# Shaping a minibinder for endoribonuclease YbeY

Our target is endoribonuclease YbeY from a candidate division Zixibacteria bacterium.

Target sequence: MKVEVFNNTGQKYLPKKILAKTVNYILVSEDGDFDVNVVLTDSGKIRALNRKFRGKDSSTDVLSFAPEESDEPPPFKPIGEIYISVPDAVRQAKEAGHSLRRELLFLAAHGTLHLCGYTHETDTKYRKMMDRTEMYLERSGR

Starting binder: SNLIITAQTFDSKPSQVTLDIEVKAKEVTDEVIEEAKEALRKLLKDYIEKIDSMEVTKIEGNIVYFRVIGLLKLRLVN

This is the structural model for those sequences.
């Protein structure tokens, strides 16, 4: 698996290496056989994506996009994408009383689990997914 | 014509992929090259939302080499 992190914000010194490392660790641990682009973005871009794909004209903290599926195998290695709103992460980290780095790692891990097929439409699935997210952050010393 | 197509990712950026593609044919003519382009569009339609460019980069013997740049077709999962 290849994980690349793109900083498409005006903020410097975002933790790209540890984000890529954490996402890769989760992909390996969950047997995810695809590449991932992690895109750190402003609220305008993620709002546009949220409007386009959810019909909601609002910002959100993270969106995950899986590669399309087809009856024919893809001719190239599948690629997924995780978009993280840095402004929303900053606000959420402040509200939660932890670092921006910790929040970004949480959102990336959560988004990666979505790419691996985890869902949270029931309370049980939500708790399972959150417990697994926290496990990965603890194992990574986060 | 019987075409054998091999593709792999050369590079990717947010929502964009660059593919290097080898198309092996029985013989290479202008008609076969156009047939190959159409075959590539059909092969990629489920994975590429829009092809931004499709260029022949080299022809060696019975192999036509293409470079394709396109937008990934992605689905929201959260």
């Amino acid at each position: 698996m290849k994980v690349e992190v793109f900083n498409n914000t005006g903020q410097k010194y975002l933790p790209k290496k540890i984000l890529a490392k954490t996402v890769n660790y989760i992909l390996v641990s969950e047997d995810g056989d695809f590449d991932v682009n992690v895109v750190l973005t402003d609220s305008g871009k993620i709002r546009a994506l949220n409007r386009k794909f959810r019909g909601k004209d609002s910002s959100t903290d993270v969106l995950s996009f899986a590669p399309e599926e087809s009856d024919e195998p893809p001719p190239f290695k599948p690629i997924g994408e995780i978009y993280i709103s840095v402004p929303d992460a900053v606000r959420q980290a402040k509200e939660a009383g932890h670092s921006l780095r910790r929040e970004l790692l949480f959102l990336a891990a959560h988004g990666t689990l979505h790419l691996c097929g985890y869902t949270h439409e029931t309370d049980t699935k939500y708790r399972k997914m959150m417990d697994r997210t926290e496990m990965y952050l603890e194992r990574s010393g986060r | 014509s019987n075409l054998i197509i091999t593709a792999q990712t050369f590079d990717s950026k947010p929502s964009q992929v660059t593919l290097d593609i080898e198309v092996k044919a029985k013989e290479v003519t202008d008609e076969v090259i156009e047939e190959a382009k159409e075959a590539l569009r059909k092969l990629l339609k489920d994975y590429i939302e829009k092809i931004d460019s499709m260029e022949v980069t080299k022809i060696e013997g019975n192999i036509v080499y293409f470079r394709v740049i396109g937008l990934l077709k992605l689905r929201l999962v959260n």

Every structure and every effect on binding here is computed, not measured.

## The proline-rich loop and the binder's tail

We begin by giving the binder phenylalanine in place of both Leu3 and Tyr47. Predicted binding is stronger, and this becomes the parent sequence, the one we build on. Phe47 gives up a hydrogen bond to the target's Glu72 backbone but adds packing against Glu72 and Pro73. A plain ring may suit this proline-rich loop, though Phe3, with no lasting contact, could contribute indirectly.

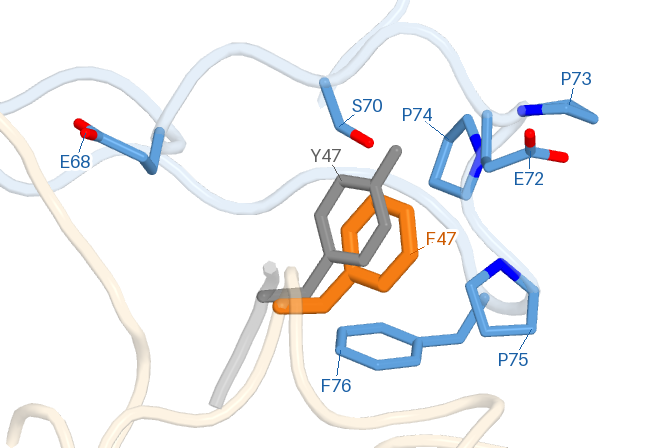
Phenylalanine (orange) in place of Tyr47 (gray), with target residues in blue, including Pro73 to Phe76. These views use one predicted model apiece and draw its polar contacts as dashes; some don't hold up in repeat predictions, and the text doesn't count them.

Next come isoleucine in place of Leu43 and glutamate in place of Asn78. The pair is predicted to impair binding, so the parent stays. Position 43 still touches target Pro75. Glu78 gains a salt bridge to target Arg54 but loses asparagine's hydrogen bonds to the Val62 and Ser64 backbone, perhaps a poor trade.

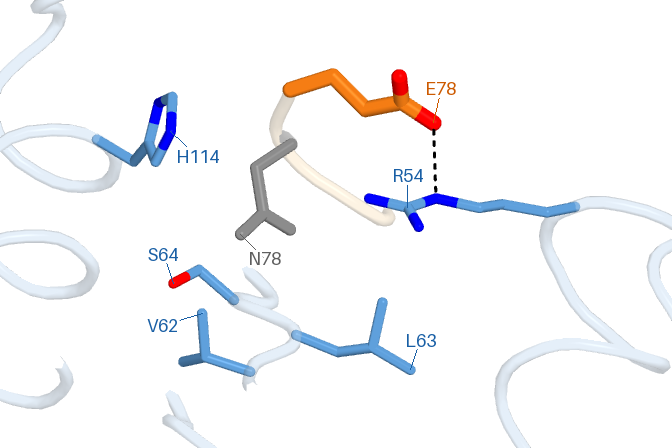
Glutamate in place of Asn78, near target Arg54, Ser64 and His114.

## The target's sheet around Phe6 and Glu81

With asparagine in place of Asp11 and arginine in place of Leu72, predicted binding is weaker. Position 11 remains peripheral. Arg72 forms a salt bridge with target Glu81, but hydrogen bonds to target Ser70 and Glu68 disappear elsewhere, which may outweigh it.

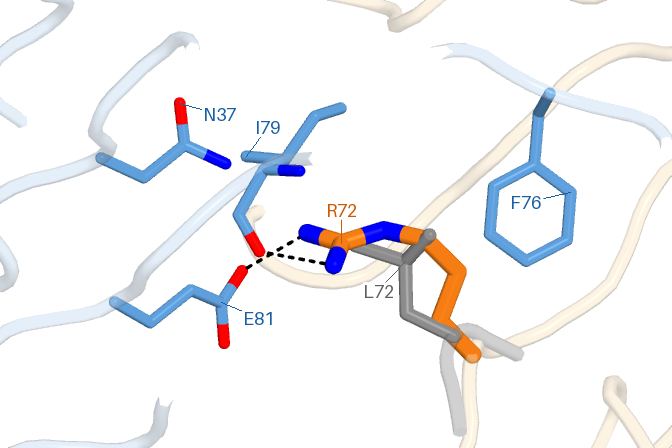
Arginine in place of Leu72, near target Phe76, Ile79 and Glu81.

What about arginine in place of Pro14 and phenylalanine in place of Leu43? They are predicted to impair binding. Phe43 keeps the contact with target Pro75. The likelier cost is losing proline's packing against target Phe6 and Val39, along with the neighboring Ser15's hydrogen bonds to target Glu81.

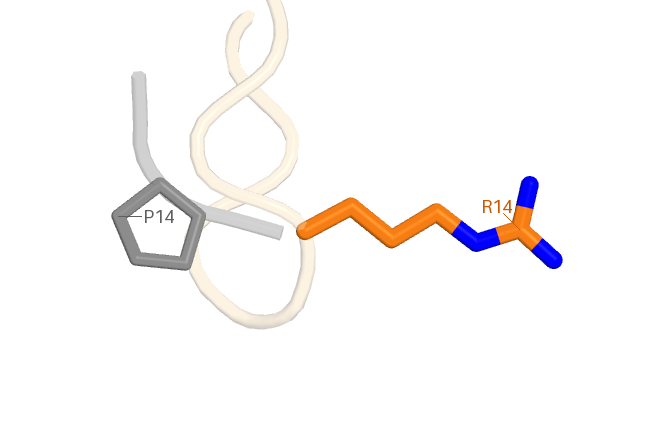
Arginine in place of Pro14, with the old binder laid onto the new pose.

Now take proline in place of Phe10 and glutamate in place of Asp11. Predicted binding weakens. The old residues only graze target Glu4 and Phe6, and the new ones make no lasting contact. Proline may disturb the binder's first strand, where Ile5 loses touch with target Phe76.

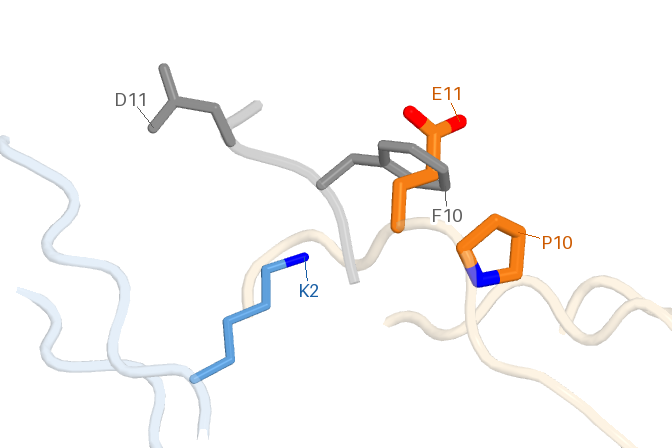
Proline in place of Phe10 and glutamate in place of Asp11, near target Lys2, with the old binder overlaid.

Tyrosine in place of Phe10, with valine in place of Pro14, gives weaker predicted binding. Tyr10 packs against the target's sheet and hydrogen-bonds to its Glu81. Yet position 14 again lets go of target Phe6 and Val39, suggesting that this packing matters.

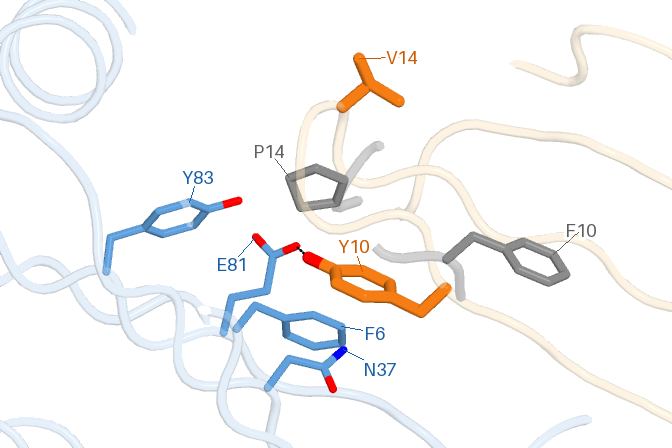
Tyrosine in place of Phe10 and valine in place of Pro14, near target Phe6, Asn37 and Glu81, with the old binder overlaid.

This round brings leucine in place of Ser15 and proline in place of Leu74. Predicted binding is far weaker, and the binder cannot be placed reliably. Both old residues contact target Glu81, and proline may distort the binder strand that pairs with the target.

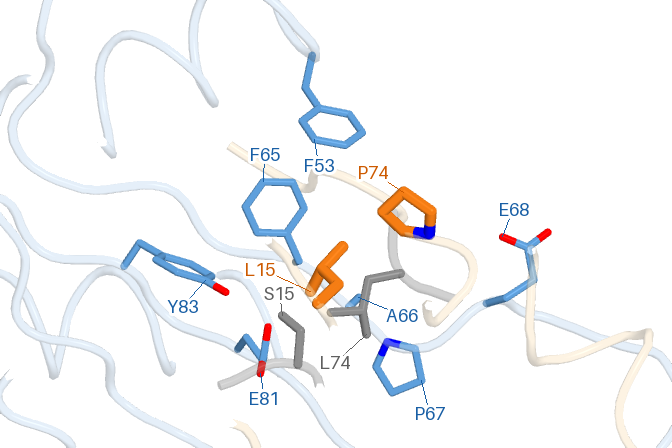
Leucine in place of Ser15 and proline in place of Leu74, near target Phe65, Glu81 and Tyr83.

## The patches around Phe76 and Arg54

We move to valine in place of both Thr9 and Leu76. These swaps are predicted to improve binding, and both join the parent sequence. Position 9 trades hydrogen bonds with target Glu4 and Asn37 for packing against Phe76 and Ile79, plausibly a good home for a nonpolar side chain. Val76 loses target Leu63 but keeps Phe53, Arg54 and Phe65. We cannot divide the credit.

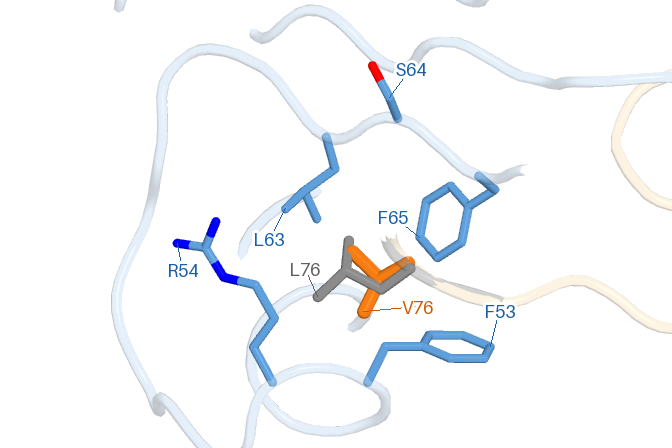
Valine in place of Leu76, near target Phe53, Arg54, Leu63 and Phe65.

With isoleucine in place of Val9 and lysine in place of Asn78, predicted binding is weaker. Ile9 adds contact with target Lys77, but Lys78 abandons asparagine's hydrogen bonds and only brushes target His114. Its positive charge may also be unwelcome near target Arg54.

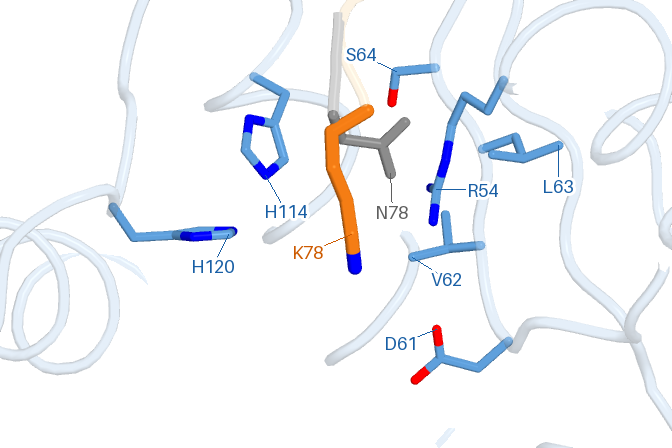
Lysine in place of Asn78, near target Arg54, Ser64 and His114.

Lysine in place of Val9, together with tyrosine in place of Phe47, is predicted to impair binding greatly. Lys9 finds a salt bridge with target Asp35 but leaves Phe76. Tyr47 regains its hydrogen bond but loses target Pro73. Both seem to sacrifice useful nonpolar packing.

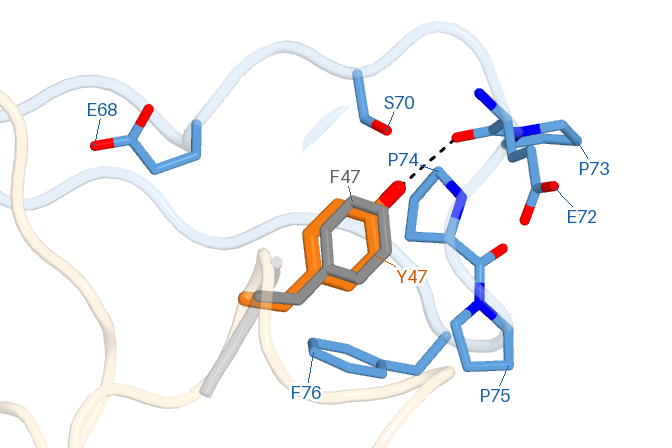
Tyrosine in place of Phe47, beside target Glu72 to Phe76.

Now tyrosine in place of Phe47 comes with glutamate in place of Asn78. Predicted binding is weaker. Tyr47 again misses target Pro73, while Glu78 hydrogen-bonds to target His114 and drops the bonds to Arg54, Val62 and Ser64. Either loss could be responsible.

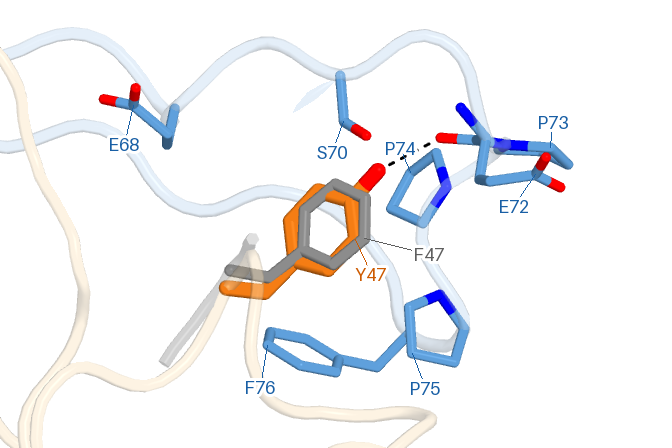
Tyrosine in place of Phe47, near target Ser70, Glu72 and Pro73.

Consider arginine in place of Phe47 and valine in place of Arg75. Predicted binding is much weaker, with no dependable model of the complex. The swaps remove the ring lying on the target's prolines and the salt bridge to its Glu69, both plausible anchors.

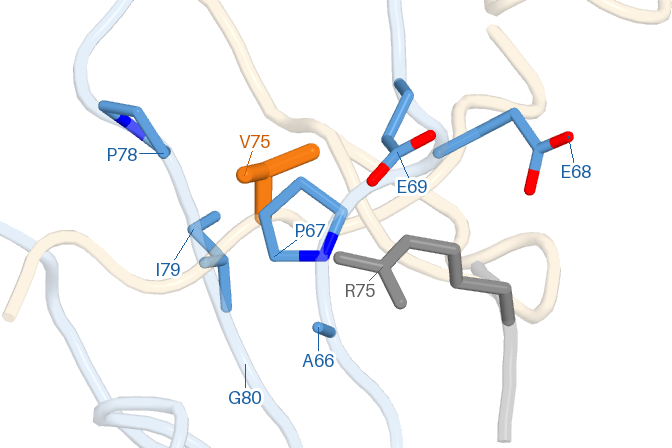
Valine in place of Arg75, laid onto the parent's pose near target Ala66 to Glu69.

Asparagine in place of Asp46, plus histidine in place of Asn78, is predicted to impair binding severely. The binder's position becomes uncertain, so we know only what is at risk: hydrogen bonds from Asp46 to target Ser70, and from Asn78 to target Arg54, Val62 and Ser64.

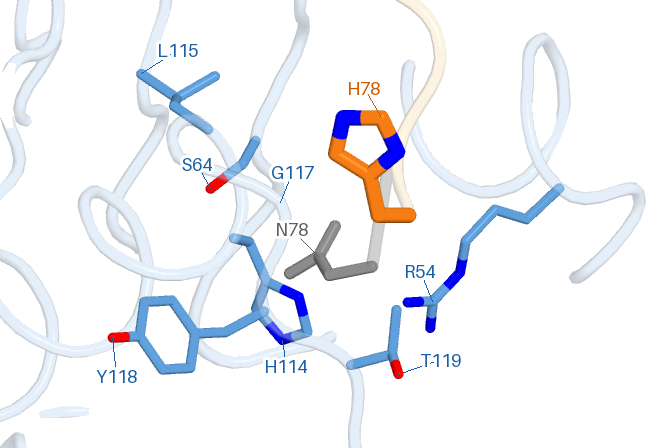
Histidine in place of Asn78, laid onto the parent's pose near target Arg54, Ser64 and His114.

## The binder loop facing Glu81

Next are valine in place of Ala7 and arginine in place of Ser15. Predicted binding is stronger, and we carry both forward. Val7 rests against target Pro75 and Phe76, which alanine hardly reaches. Arg15 exchanges serine's side-chain hydrogen bonds for packing against target Phe53 and Tyr83, despite the like charge of nearby Lys52. Either gain in packing might help.

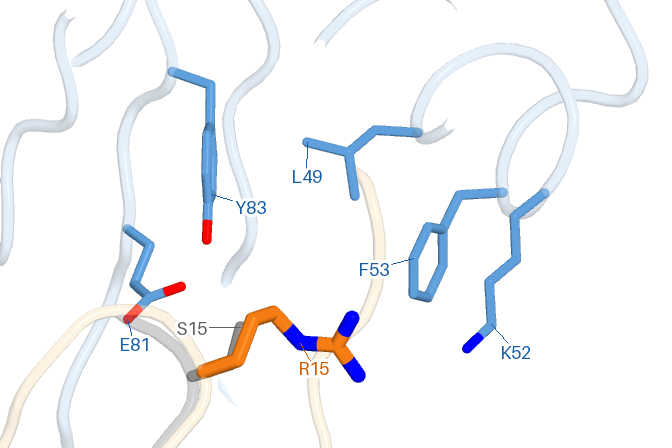
Arginine in place of Ser15, near target Lys52, Phe53 and Tyr83.

Phenylalanine in place of Pro14 and serine in place of Asp46 leave predicted binding about the same, so the parent stands. Phe14 keeps target Val39 and adds Asn8, perhaps compensating for the loss of Phe6. Position 46 shifts its hydrogen bond from target Ser70 to Glu72.

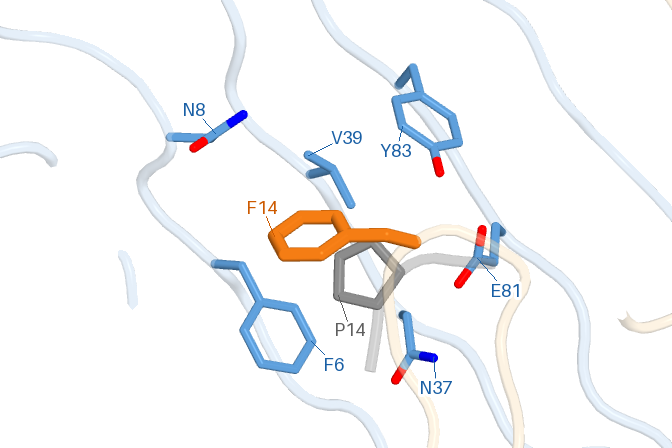
Phenylalanine in place of Pro14, near target Phe6, Asn8 and Val39.

What about glycine in place of Arg15 and serine in place of Lys73? They are predicted to improve binding, giving us a new parent sequence. Both positions shed side-chain packing but keep their backbone hydrogen bonds, to target Glu81 and Glu68 respectively, and binder Val17 regains target Ile79. Removing a positive charge near target Lys52 may help, though neither swap is tested alone.

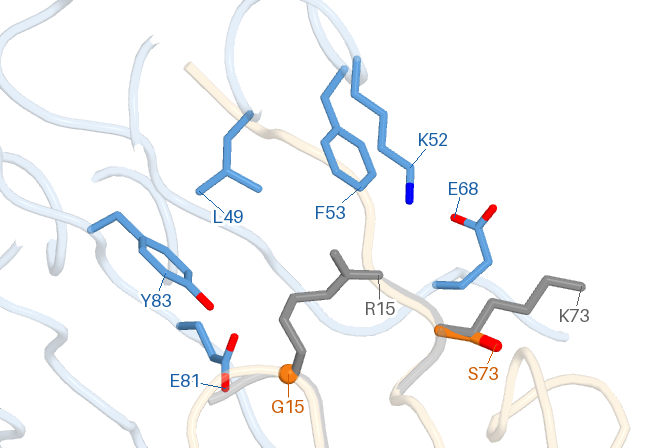
Glycine in place of Arg15 and serine in place of Lys73, near target Lys52, Glu68 and Glu81.

## Phe76 and the paired strand

With glutamine in place of Asp11 and alanine in place of Leu19, predicted binding is far weaker. Gln11 removes a like charge near target Glu4 and hydrogen-bonds to Asn37. But alanine cannot reach target Phe76 as leucine does, probably leaving a gap beside that ring.

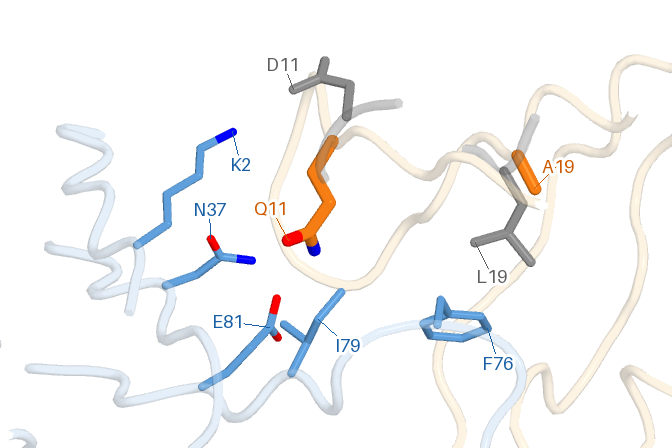
Glutamine in place of Asp11 and alanine in place of Leu19, near target Asn37, Phe76 and Ile79.

Phenylalanine in place of Ser12 and tyrosine in place of Leu74 are predicted to impair binding sharply. Phe12 trades a hydrogen bond with target Asn37 for packing against Phe76 and Ile79, while binder Val17 loses its contact. Tyr74 adds a hydrogen bond to target Glu81. The contacts do not explain so large a drop, though crowding is possible.

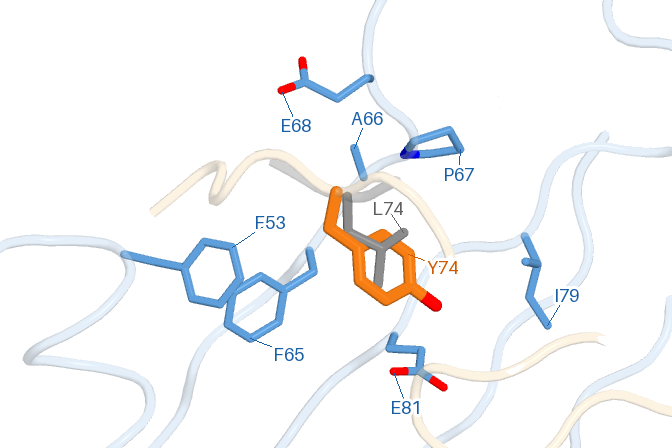
Tyrosine in place of Leu74, near target Phe65, Ala66 and Glu81.

With alanine in place of Val7 and lysine in place of Arg75, predicted binding is essentially unchanged, and we keep the parent. Ala7 only skims target Pro75 and Phe76. Lys75 preserves the backbone pairing with target Ala66 and the salt bridge to Glu69, which may be what that position needs.

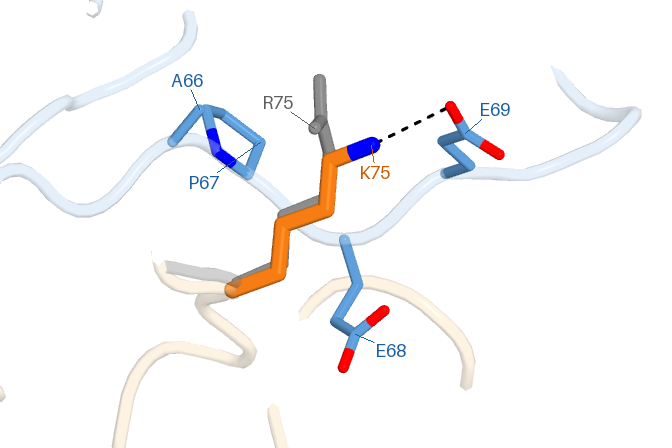
Lysine in place of Arg75, near target Ala66 to Glu69.

## The whole interface

Our best design carries Phe3, Val7, Val9, Gly15, Phe47, Ser73 and Val76. Its predicted binding is far stronger than the starting binder's, and its interface is modelled with confidence.

Final binder: SNFIITVQVFDSKPGQVTLDIEVKAKEVTDEVIEEAKEALRKLLKDFIEKIDSMEVTKIEGNIVYFRVIGLLSLRVVN

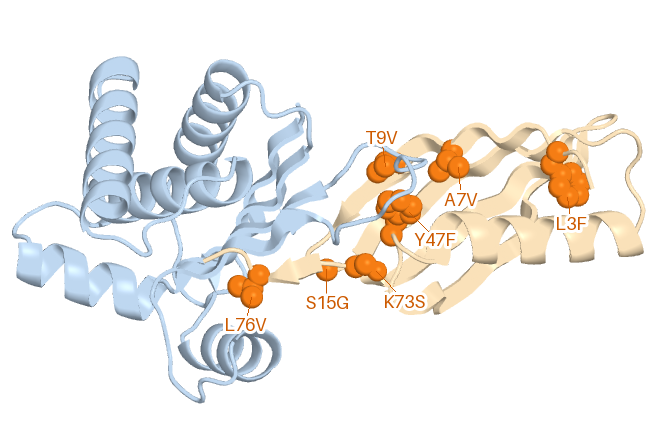
The final complex, with the target pale blue, the binder pale orange and changed side chains as orange spheres.

So what does this target want? The predictions favor nonpolar cover for its Pro73 to Phe76 loop and Ile79: phenylalanine at binder position 47, valine at 9, and leucine at 19 and 72. They also favor a binder strand and tail paired with the backbone of target Ser64, Ala66 and Glu68, carrying leucine at 74, a positive charge at 75, valines at 76 and 77, and asparagine at 78. Against the target's sheet, they favor proline or phenylalanine at binder position 14, while a backbone hydrogen bond seems enough at 15.

They disfavor proline in the binder's contacting strands, charge on its nonpolar anchors, alanine at 19, aromatic bulk at 12 and 74, and every tested replacement of Asn78. Because the swaps come in pairs, each preference is an inference, but a new salt bridge repeatedly fails to rescue predicted binding when existing packing or hydrogen bonds are lost.